The target was a SAM domain-containing protein from Euteleostomi.

Target sequence: MKVTMETKTNDSAEVKSPAENGQTLDTVHWSVSDVACYFRGRGFEVEANAFQDQEIDGKSLLLMTRNDVLTGMKIKLGPALKIYEYHIKPFQARHLNNAA

Starting binder sequence: SLSKKEIKKEILEIMYEIADILEDIFDKIMEKNGEYNEKKKIKFRLMLVKIFDKSEKRVDEILNDLQ

This is the structural model for those sequences.
């Protein structure tokens, strides 16, 4: 964590888990960093770097098509399929159901 | 014993690993031939995806018939 903040105030990052608004299941308010962190925590380190490089935030996750993920992110097909089917597609479905 | 959901997930995981192996082979062949072409790679990937989508449907049909 050798970052700008020195960091003792990880309290703001933890509080940022925005439990009131930004539930993990709804990504609409996630930053680019939140998206990358989510995928790194699930073992998609190389892929998280790709998402960060493309500046994919939580709103972008909700708008990506399957082809955007499978052909537009410069990641291997197996991980791309897992990311889409197990994460992005469920995020999109949950977001739409919340609007209903 | 494994549920239908667990069996399907295991089959899909195998298919995803095969997809990576097939793309690795495709990439190596194209690179060795000096013919690496992003358009051909995308076309190959989408063909694999189409086959896997059909296979998933058949898996669902078979698992539903086993009741």
């Amino acid at each position: 964590m050798k970052v700008t903040m020195e960091t003792k105030t990880n309290d703001s990052a933890e509080v940022k888990s925005p439990a009131e608004n930004g539930q993990t299941l709804d990504t609409v308010h996630w930053s680019v960093s939140d998206v990358a962190c989510y995928f790194r925590g699930r073992g998609f380190e190389v892929e998280a770097n790709a998402f960060q490089d493309q500046e994919i935030d939580g709103k972008s996750l909700l708008l990506m098509t399957r082809n955007d993920v499978l052909t537009g992110m410069k990641i291997k097909l197996g991980p791309a399929l897992k990311i889409y089917e197990y994460h992005i597609k469920p995020f999109q479905a949950r977001h739409l159901n919340n609007a209903a | 014993s494994l549920s239908k959901k667990e069996i399907k997930k295991e089959i899909l995981e195998i298919m995803y690993e095969i997809a990576d192996i097939l793309e690795d082979i495709f990439d190596k062949i194209m690179e060795k031939n000096g013919e690496y072409n992003e358009k051909k790679k995308i076309k190959f990937r989408l063909m694999l995806v189409k086959i896997f989508d059909k296979s998933e449907k058949r898996v669902d049909e078979i698992l539903n018939d086993l009741q």

Binding was never measured; all structures and outcomes described here came from computational prediction.

## Mutant 1

A19L, I42H, R45Y and V49R were introduced into the starting binder, and predicted affinity worsened. Binder Val49 had rested against target Leu70 and Leu77. Arginine kept these contacts and hydrogen-bonded to target Asn67 and Thr71, but brought a positive charge near target Arg66, a possible source of repulsion. Binder His42 only grazed target Thr71, whereas Tyr45 preserved the arginine's hydrogen bonds to the target backbone at Leu70 and Ile75.

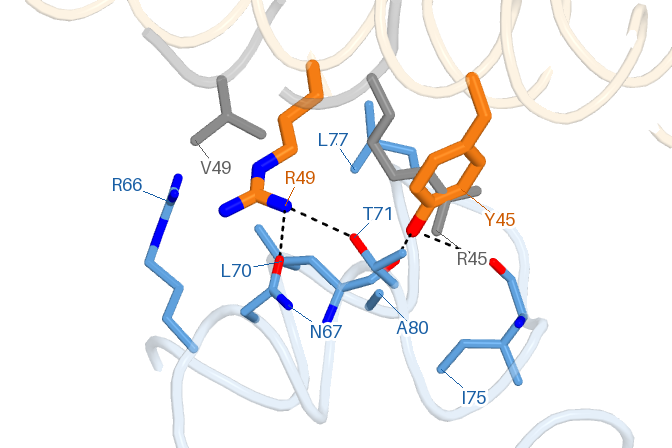
R45Y and V49R near target Arg66, Leu70, Thr71 and Leu77, with old side chains in gray, new ones in orange and target residues in blue. The close-ups each come from a single predicted structure, whose polar contacts are dashed; only those that persist from model to model count as bonds in the text.

## Mutant 2

Taken together, Y16F and E23D appeared binding-neutral in the model, so the starting design was retained. Like the tyrosine, binder Phe16 lay against target Leu81, Lys82 and Tyr86, suggesting that the ring mattered more than its hydroxyl here. The shorter Asp23 lost a hydrogen bond to the backbone of target Leu77 without evident cost.

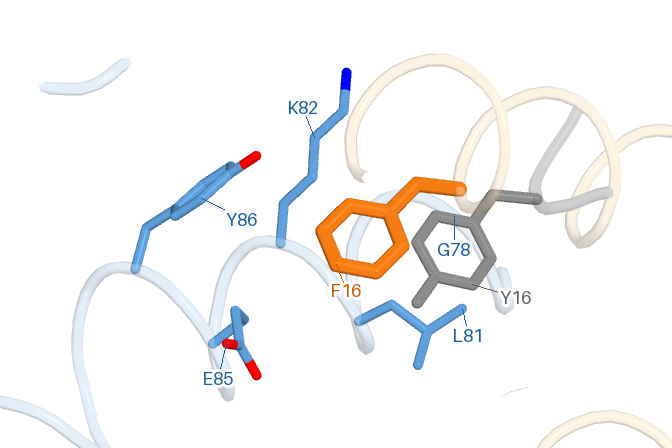
Y16F beside target Leu81, Lys82, Glu85 and Tyr86.

## Mutant 3

For E13D with E23Y, the model expected binding to fall sharply. Binder Glu13 had hydrogen-bonded to target Tyr86, and Glu23 to the backbone of target Leu77. The mutant could not be placed reliably on the target, so no new contacts were available to explain the decline.

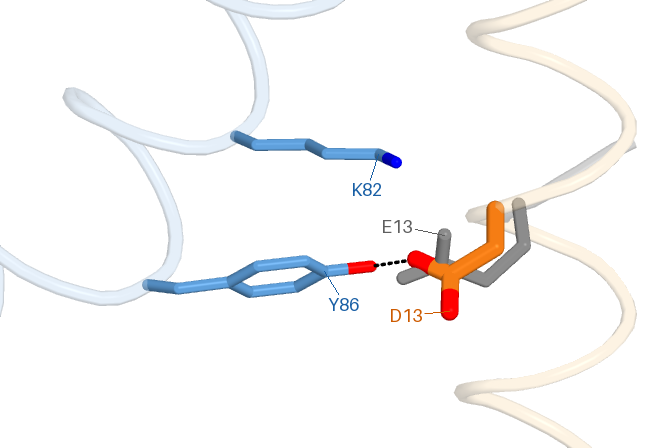
E13D with target Lys82 and Tyr86.

## Mutant 4

With E13D and V49I, the interface was predicted to bind better, and this became the best design so far. Binder Asp13 kept the side-chain hydrogen bond to target Tyr86 and added one involving the backbone. Ile49 offered a slightly larger hydrophobic group to target Leu70 and Leu77, while binder Glu56 gained a salt bridge with target Arg66. Since E13D was tolerated here, E23Y was the likelier liability in the previous mutant.

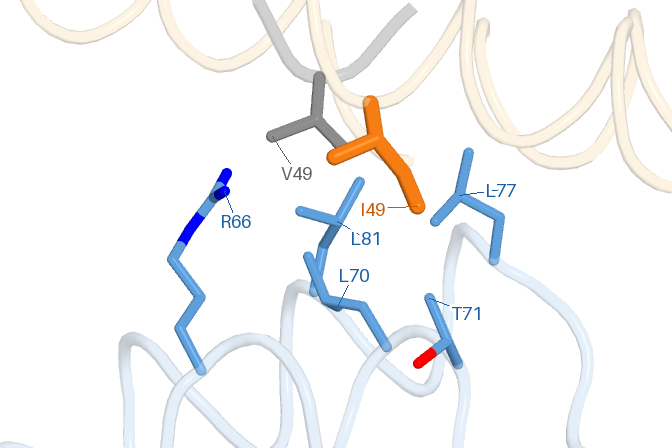
V49I beside target Leu70, Leu77 and Leu81.

## Mutant 5

The mutations L12K, A19L and R45K greatly decreased predicted affinity relative to the best design so far. Binder Lys45 still hydrogen-bonded to the target backbone but no longer lay against Leu77, perhaps because it lacked arginine's broad, flat guanidinium group. Binder Lys12 scarcely reached target Glu85, where leucine had contacted both Glu85 and Tyr86. The salt bridge from binder Glu56 also disappeared.

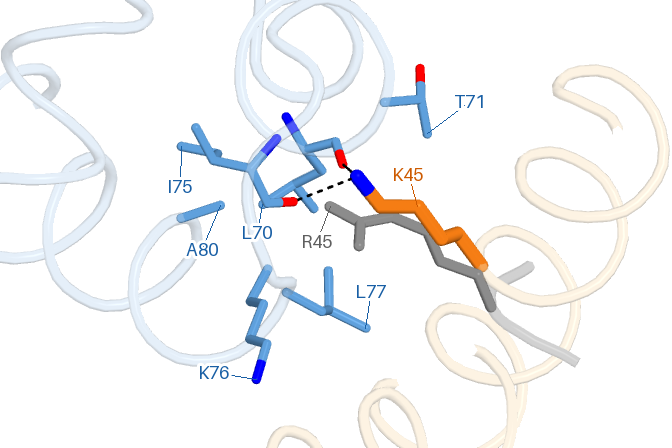
R45K near target Leu70, Ile75 and Leu77.

## Mutant 6

K9R, Y16H and L48R were tested next, and predicted affinity worsened severely. No dependable complex emerged. Binder Lys9 had contacted target Tyr86, Tyr16 had covered the surface around target Leu81, and Leu48 had touched target Leu77. A smaller, more polar ring and a new charge plausibly suited these largely nonpolar contacts poorly.

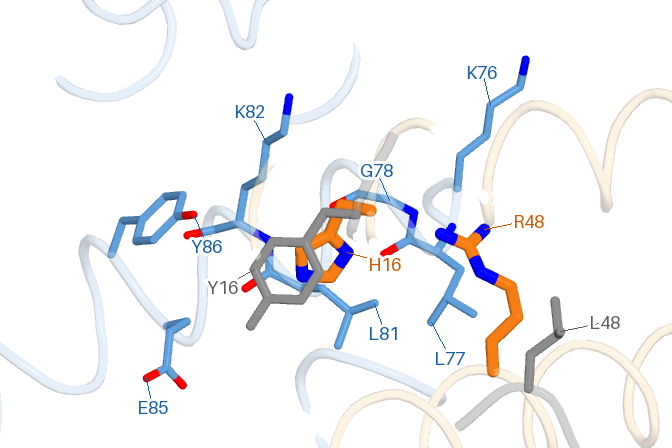
Y16H and L48R laid onto the earlier design's pose, near target Leu77, Leu81, Lys82 and Tyr86.

## Mutant 7

As a group, L12Y, Y16N, R45A and E56H appeared to strongly disfavor binding in the prediction. The binder's position became uncertain. The mutations removed the ring at position 16, the side chain that had bonded to the target backbone from position 45, and the acid paired with target Arg66. Any of these losses could have contributed.

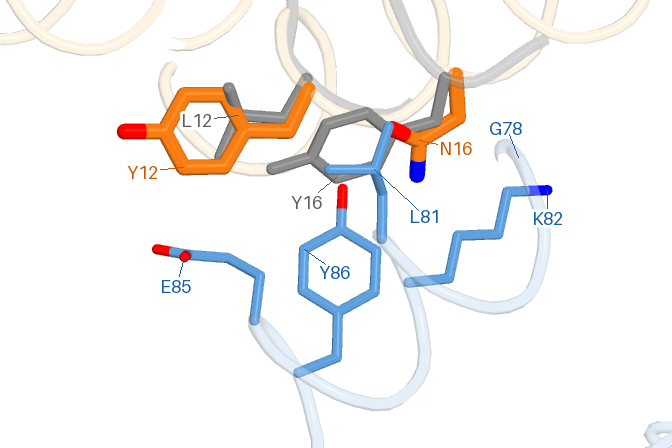
Y16N and L12Y laid onto the earlier design's pose, near target Leu81, Glu85 and Tyr86.

## Mutant 8

For A19L, E23M, I42L and F52Y, the model expected binding to rise, and all four were carried forward. Binder Phe52 had only brushed target Leu81; tyrosine settled against it and hydrogen-bonded to target Glu85, serving both a nonpolar and a polar neighbor. Binder Leu42 made contact with target Thr71, and Leu19 and Met23 lay against target Leu77. No mutation could be credited alone. The gain came despite the loss of salt bridges from binder Asp24 to target Lys76 and from binder Glu56 to target Arg66.

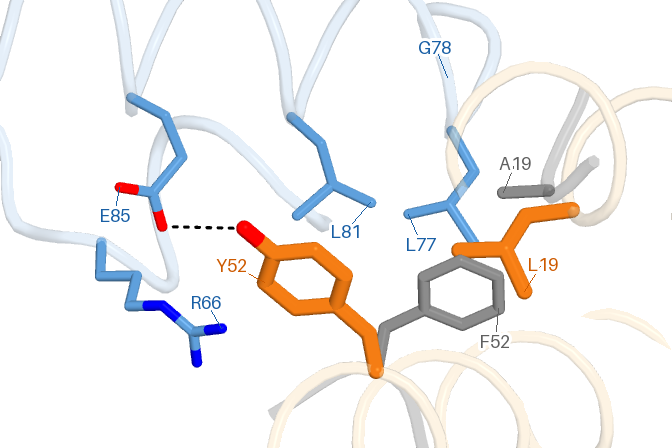
A19L and F52Y with target Leu77, Leu81 and Glu85.

## Mutant 9

With E17F, I49Q and E56D, the interface was predicted to bind far worse. Neither binder Phe17 nor Asp56 made steady contact with the target. Gln49 still touched target Leu70 and Leu77, but placing a polar amide against these leucines was probably unfavorable.

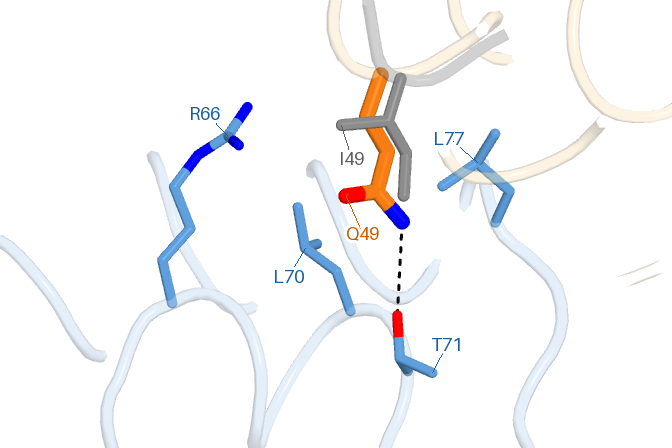
I49Q beside target Leu70 and Leu77.

## Mutant 10

L42D, L48F, I49V and Y52H markedly decreased predicted affinity relative to the best design so far. Binder Asp42 lost contact with target Thr71, Phe48 hardly reached target Leu77, and His52 stayed against target Leu81 without bonding to Glu85. Val49 kept its leucine contacts with a smaller side chain. The decline may have reflected several modest losses together.

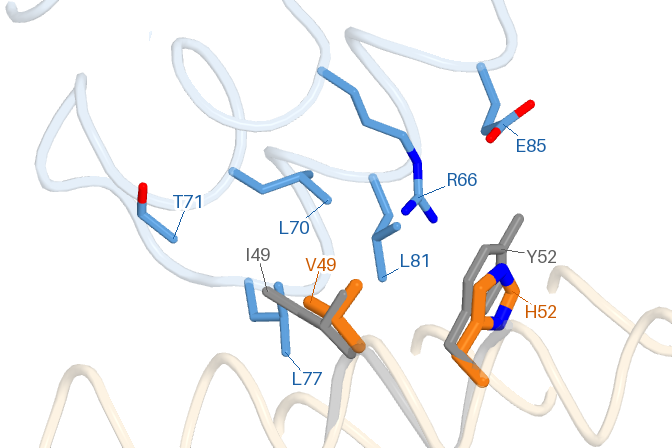
I49V and Y52H with target Leu70, Leu77, Leu81 and Glu85.

## Mutant 11

L12K, K28Y and L66M were introduced, and predicted affinity improved, making this the best design so far. Binder Leu12 had by then lost steady contact with the target, whereas lysine formed a salt bridge with target Glu85. Binder Tyr16 also gained a hydrogen bond to that glutamate. Tyr28 and Met66 made no lasting target contact, so L12K was the most plausible contributor, although it was not isolated. The same mutation had formed no salt bridge in mutant 5, suggesting that its value depended on the surrounding sequence.

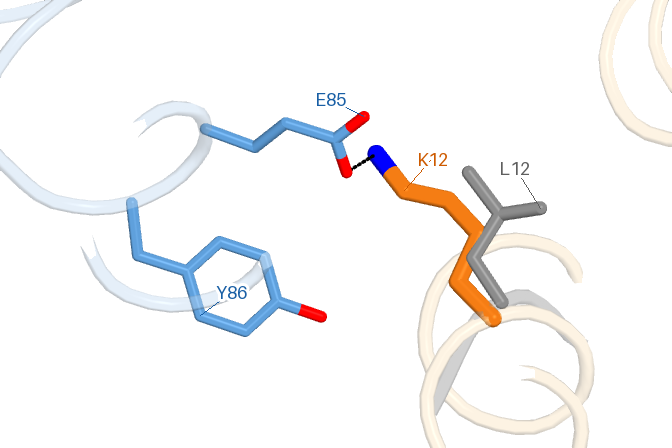
L12K near target Glu85 and Tyr86.

## Mutant 12

In combination, K9V, D20E and R45M appeared to disfavor binding heavily in the model. Binder Met45 touched target Thr71 but could not replace arginine's hydrogen bonds to the backbone of Leu70 and Ile75, and it lost contact with Leu77. Binder Val9 only skimmed target Tyr86. Glu20 kept the hydrogen bond to the backbone of target Gly78 and added a salt bridge with target Lys76, which evidently did not compensate.

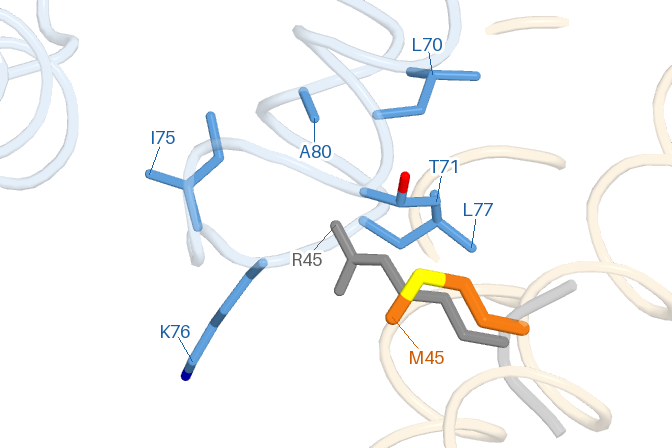
R45M near target Leu70, Thr71, Ile75 and Leu77.

## Mutant 13

For D20F, L46A and L48F, the model expected binding to fall steeply. It found no trustworthy arrangement of the two chains. Binder Leu46 had been marginal to the interface, but phenylalanine could not reproduce the hydrogen bond from Asp20 to the backbone of target Gly78. Phe48 may also have fitted poorly against target Leu77, as in mutant 10.

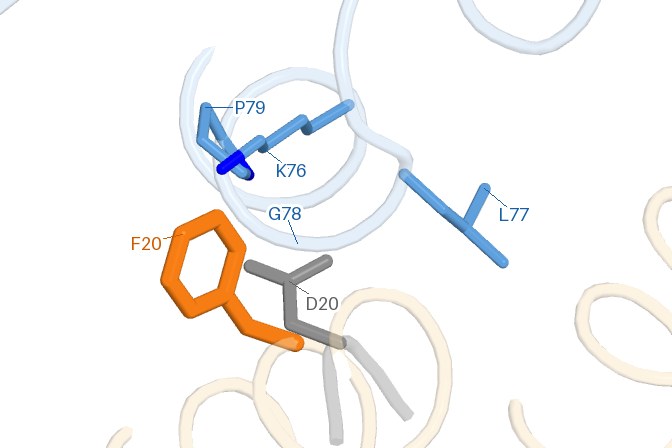
D20F beside target Lys76, Leu77, Gly78 and Pro79.

## Mutant 14

With Y16W, L19F, I49V and Y52W, the interface was predicted to bind much worse. Binder Trp16 kept most of the tyrosine's contacts, and Phe19 reached target Leu81 as well as Leu77. However, Trp52 left target Leu81 and Glu85 and merely grazed Arg66, and neither tryptophan hydrogen-bonded to Glu85. Larger rings thus seemed a poor exchange for the tyrosine hydroxyls.

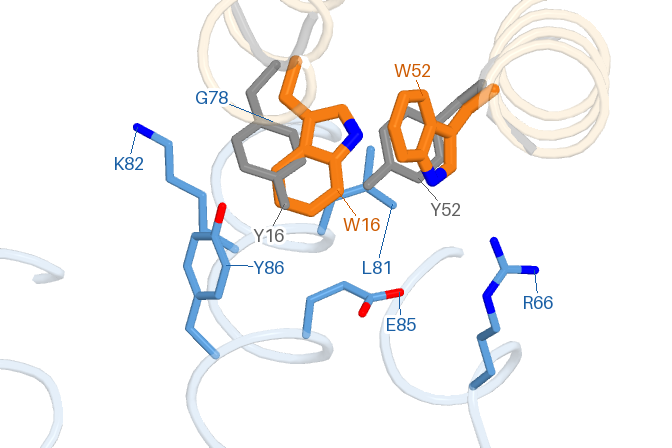
Y16W and Y52W with target Arg66, Leu81, Glu85 and Tyr86.

## Mutant 15

K9M, K12L, D13H and R45L sharply decreased predicted affinity relative to the best design so far. The complex was too uncertain to interpret. Binder Leu12 could not have kept the salt bridge with target Glu85, nor Leu45 the side-chain hydrogen bonds to the target backbone. Both residues replaced at positions 9 and 13 had contacted target Tyr86.

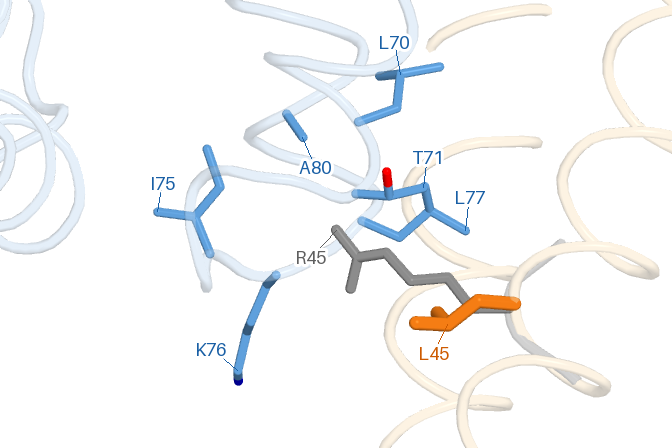
R45L laid onto the earlier design's pose, near target Leu70, Ile75 and Leu77.

## Mutant 16

D20L, R45Y, Y52F and E56Q were tested, and predicted affinity worsened greatly. Again, the binding mode was unresolved. Binder Leu20 and Phe52 lacked the groups that had hydrogen-bonded to target Gly78 and Glu85, respectively. Tyr45 had retained its bonds to the target backbone in mutant 1, so their loss could not be assumed here.

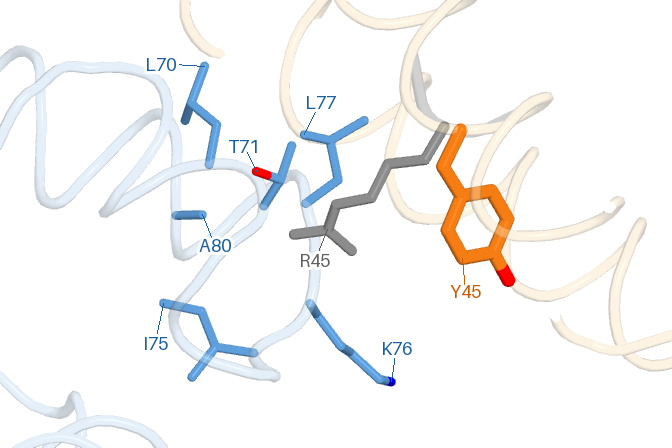
R45Y laid onto the earlier design's pose, near target Leu70, Ile75 and Leu77.

## Mutant 17

Taken together, Y16F and D20L appeared to strongly disfavor binding in the prediction, and no reliable complex was obtained. Y16F had been tolerated in mutant 2, which pointed to the loss of the bond between binder Asp20 and target Gly78. However, Tyr16 had since gained a hydrogen bond to target Glu85, so both mutations may have mattered.

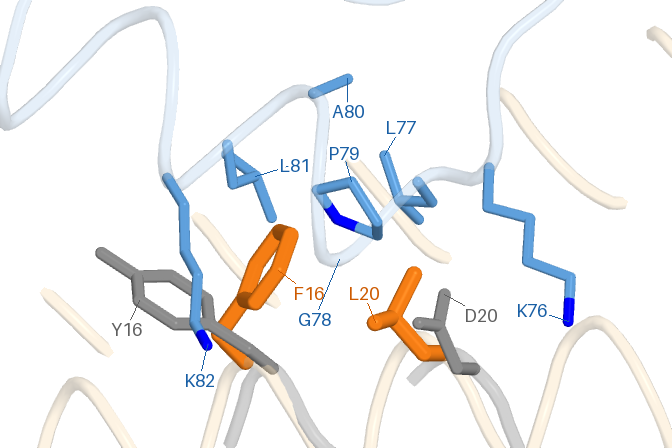
Y16F and D20L laid onto the earlier design's pose, near target Leu77, Gly78, Leu81 and Lys82.

## Final design and interface preferences

Mutant 11 was the best design overall. Its interface was modelled with confidence, and it was predicted to bind far better than the starting design. It carried L12K, E13D, A19L, E23M, K28Y, I42L, V49I, F52Y and L66M.

Final binder sequence: SLSKKEIKKEIKDIMYEILDILMDIFDYIMEKNGEYNEKKKLKFRLMLIKIYDKSEKRVDEILNDMQ

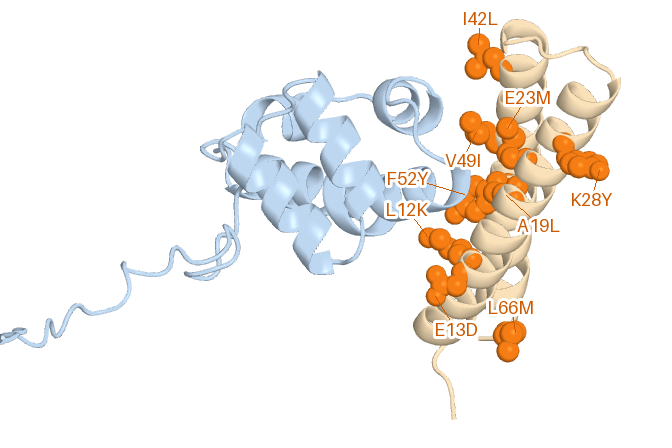
The final complex, with the target in pale blue, the binder in pale orange and side chains that differ from the start as orange spheres.

The predictions favored aliphatic side chains around target Leu70, Thr71 and Leu77, supplied by binder Leu19, Leu42, Leu48 and Ile49. Beside this patch, they favored binder Arg45 and Asp20, which hydrogen-bonded to the target backbone at Leu70 and Ile75, and at Gly78, respectively. Every mutant that replaced either residue fared worse, although all carried other mutations too.

Around target Leu81 and Glu85, the predictions favored tyrosines at binder positions 16 and 52, combining ring contacts with hydrogen bonds, and a lysine at position 12 to pair with the glutamate. Binder Lys9 and Asp13 engaged target Tyr86, while Asp53 paired with target Arg66.

The changes to avoid, on this computed evidence, were polar or charged residues at binder positions 48 and 49, phenylalanine at 48, hydrophobic residues at 20, and histidine or tryptophan in place of either interface tyrosine. Salt bridges from binder positions 24 and 56 appeared dispensable by comparison.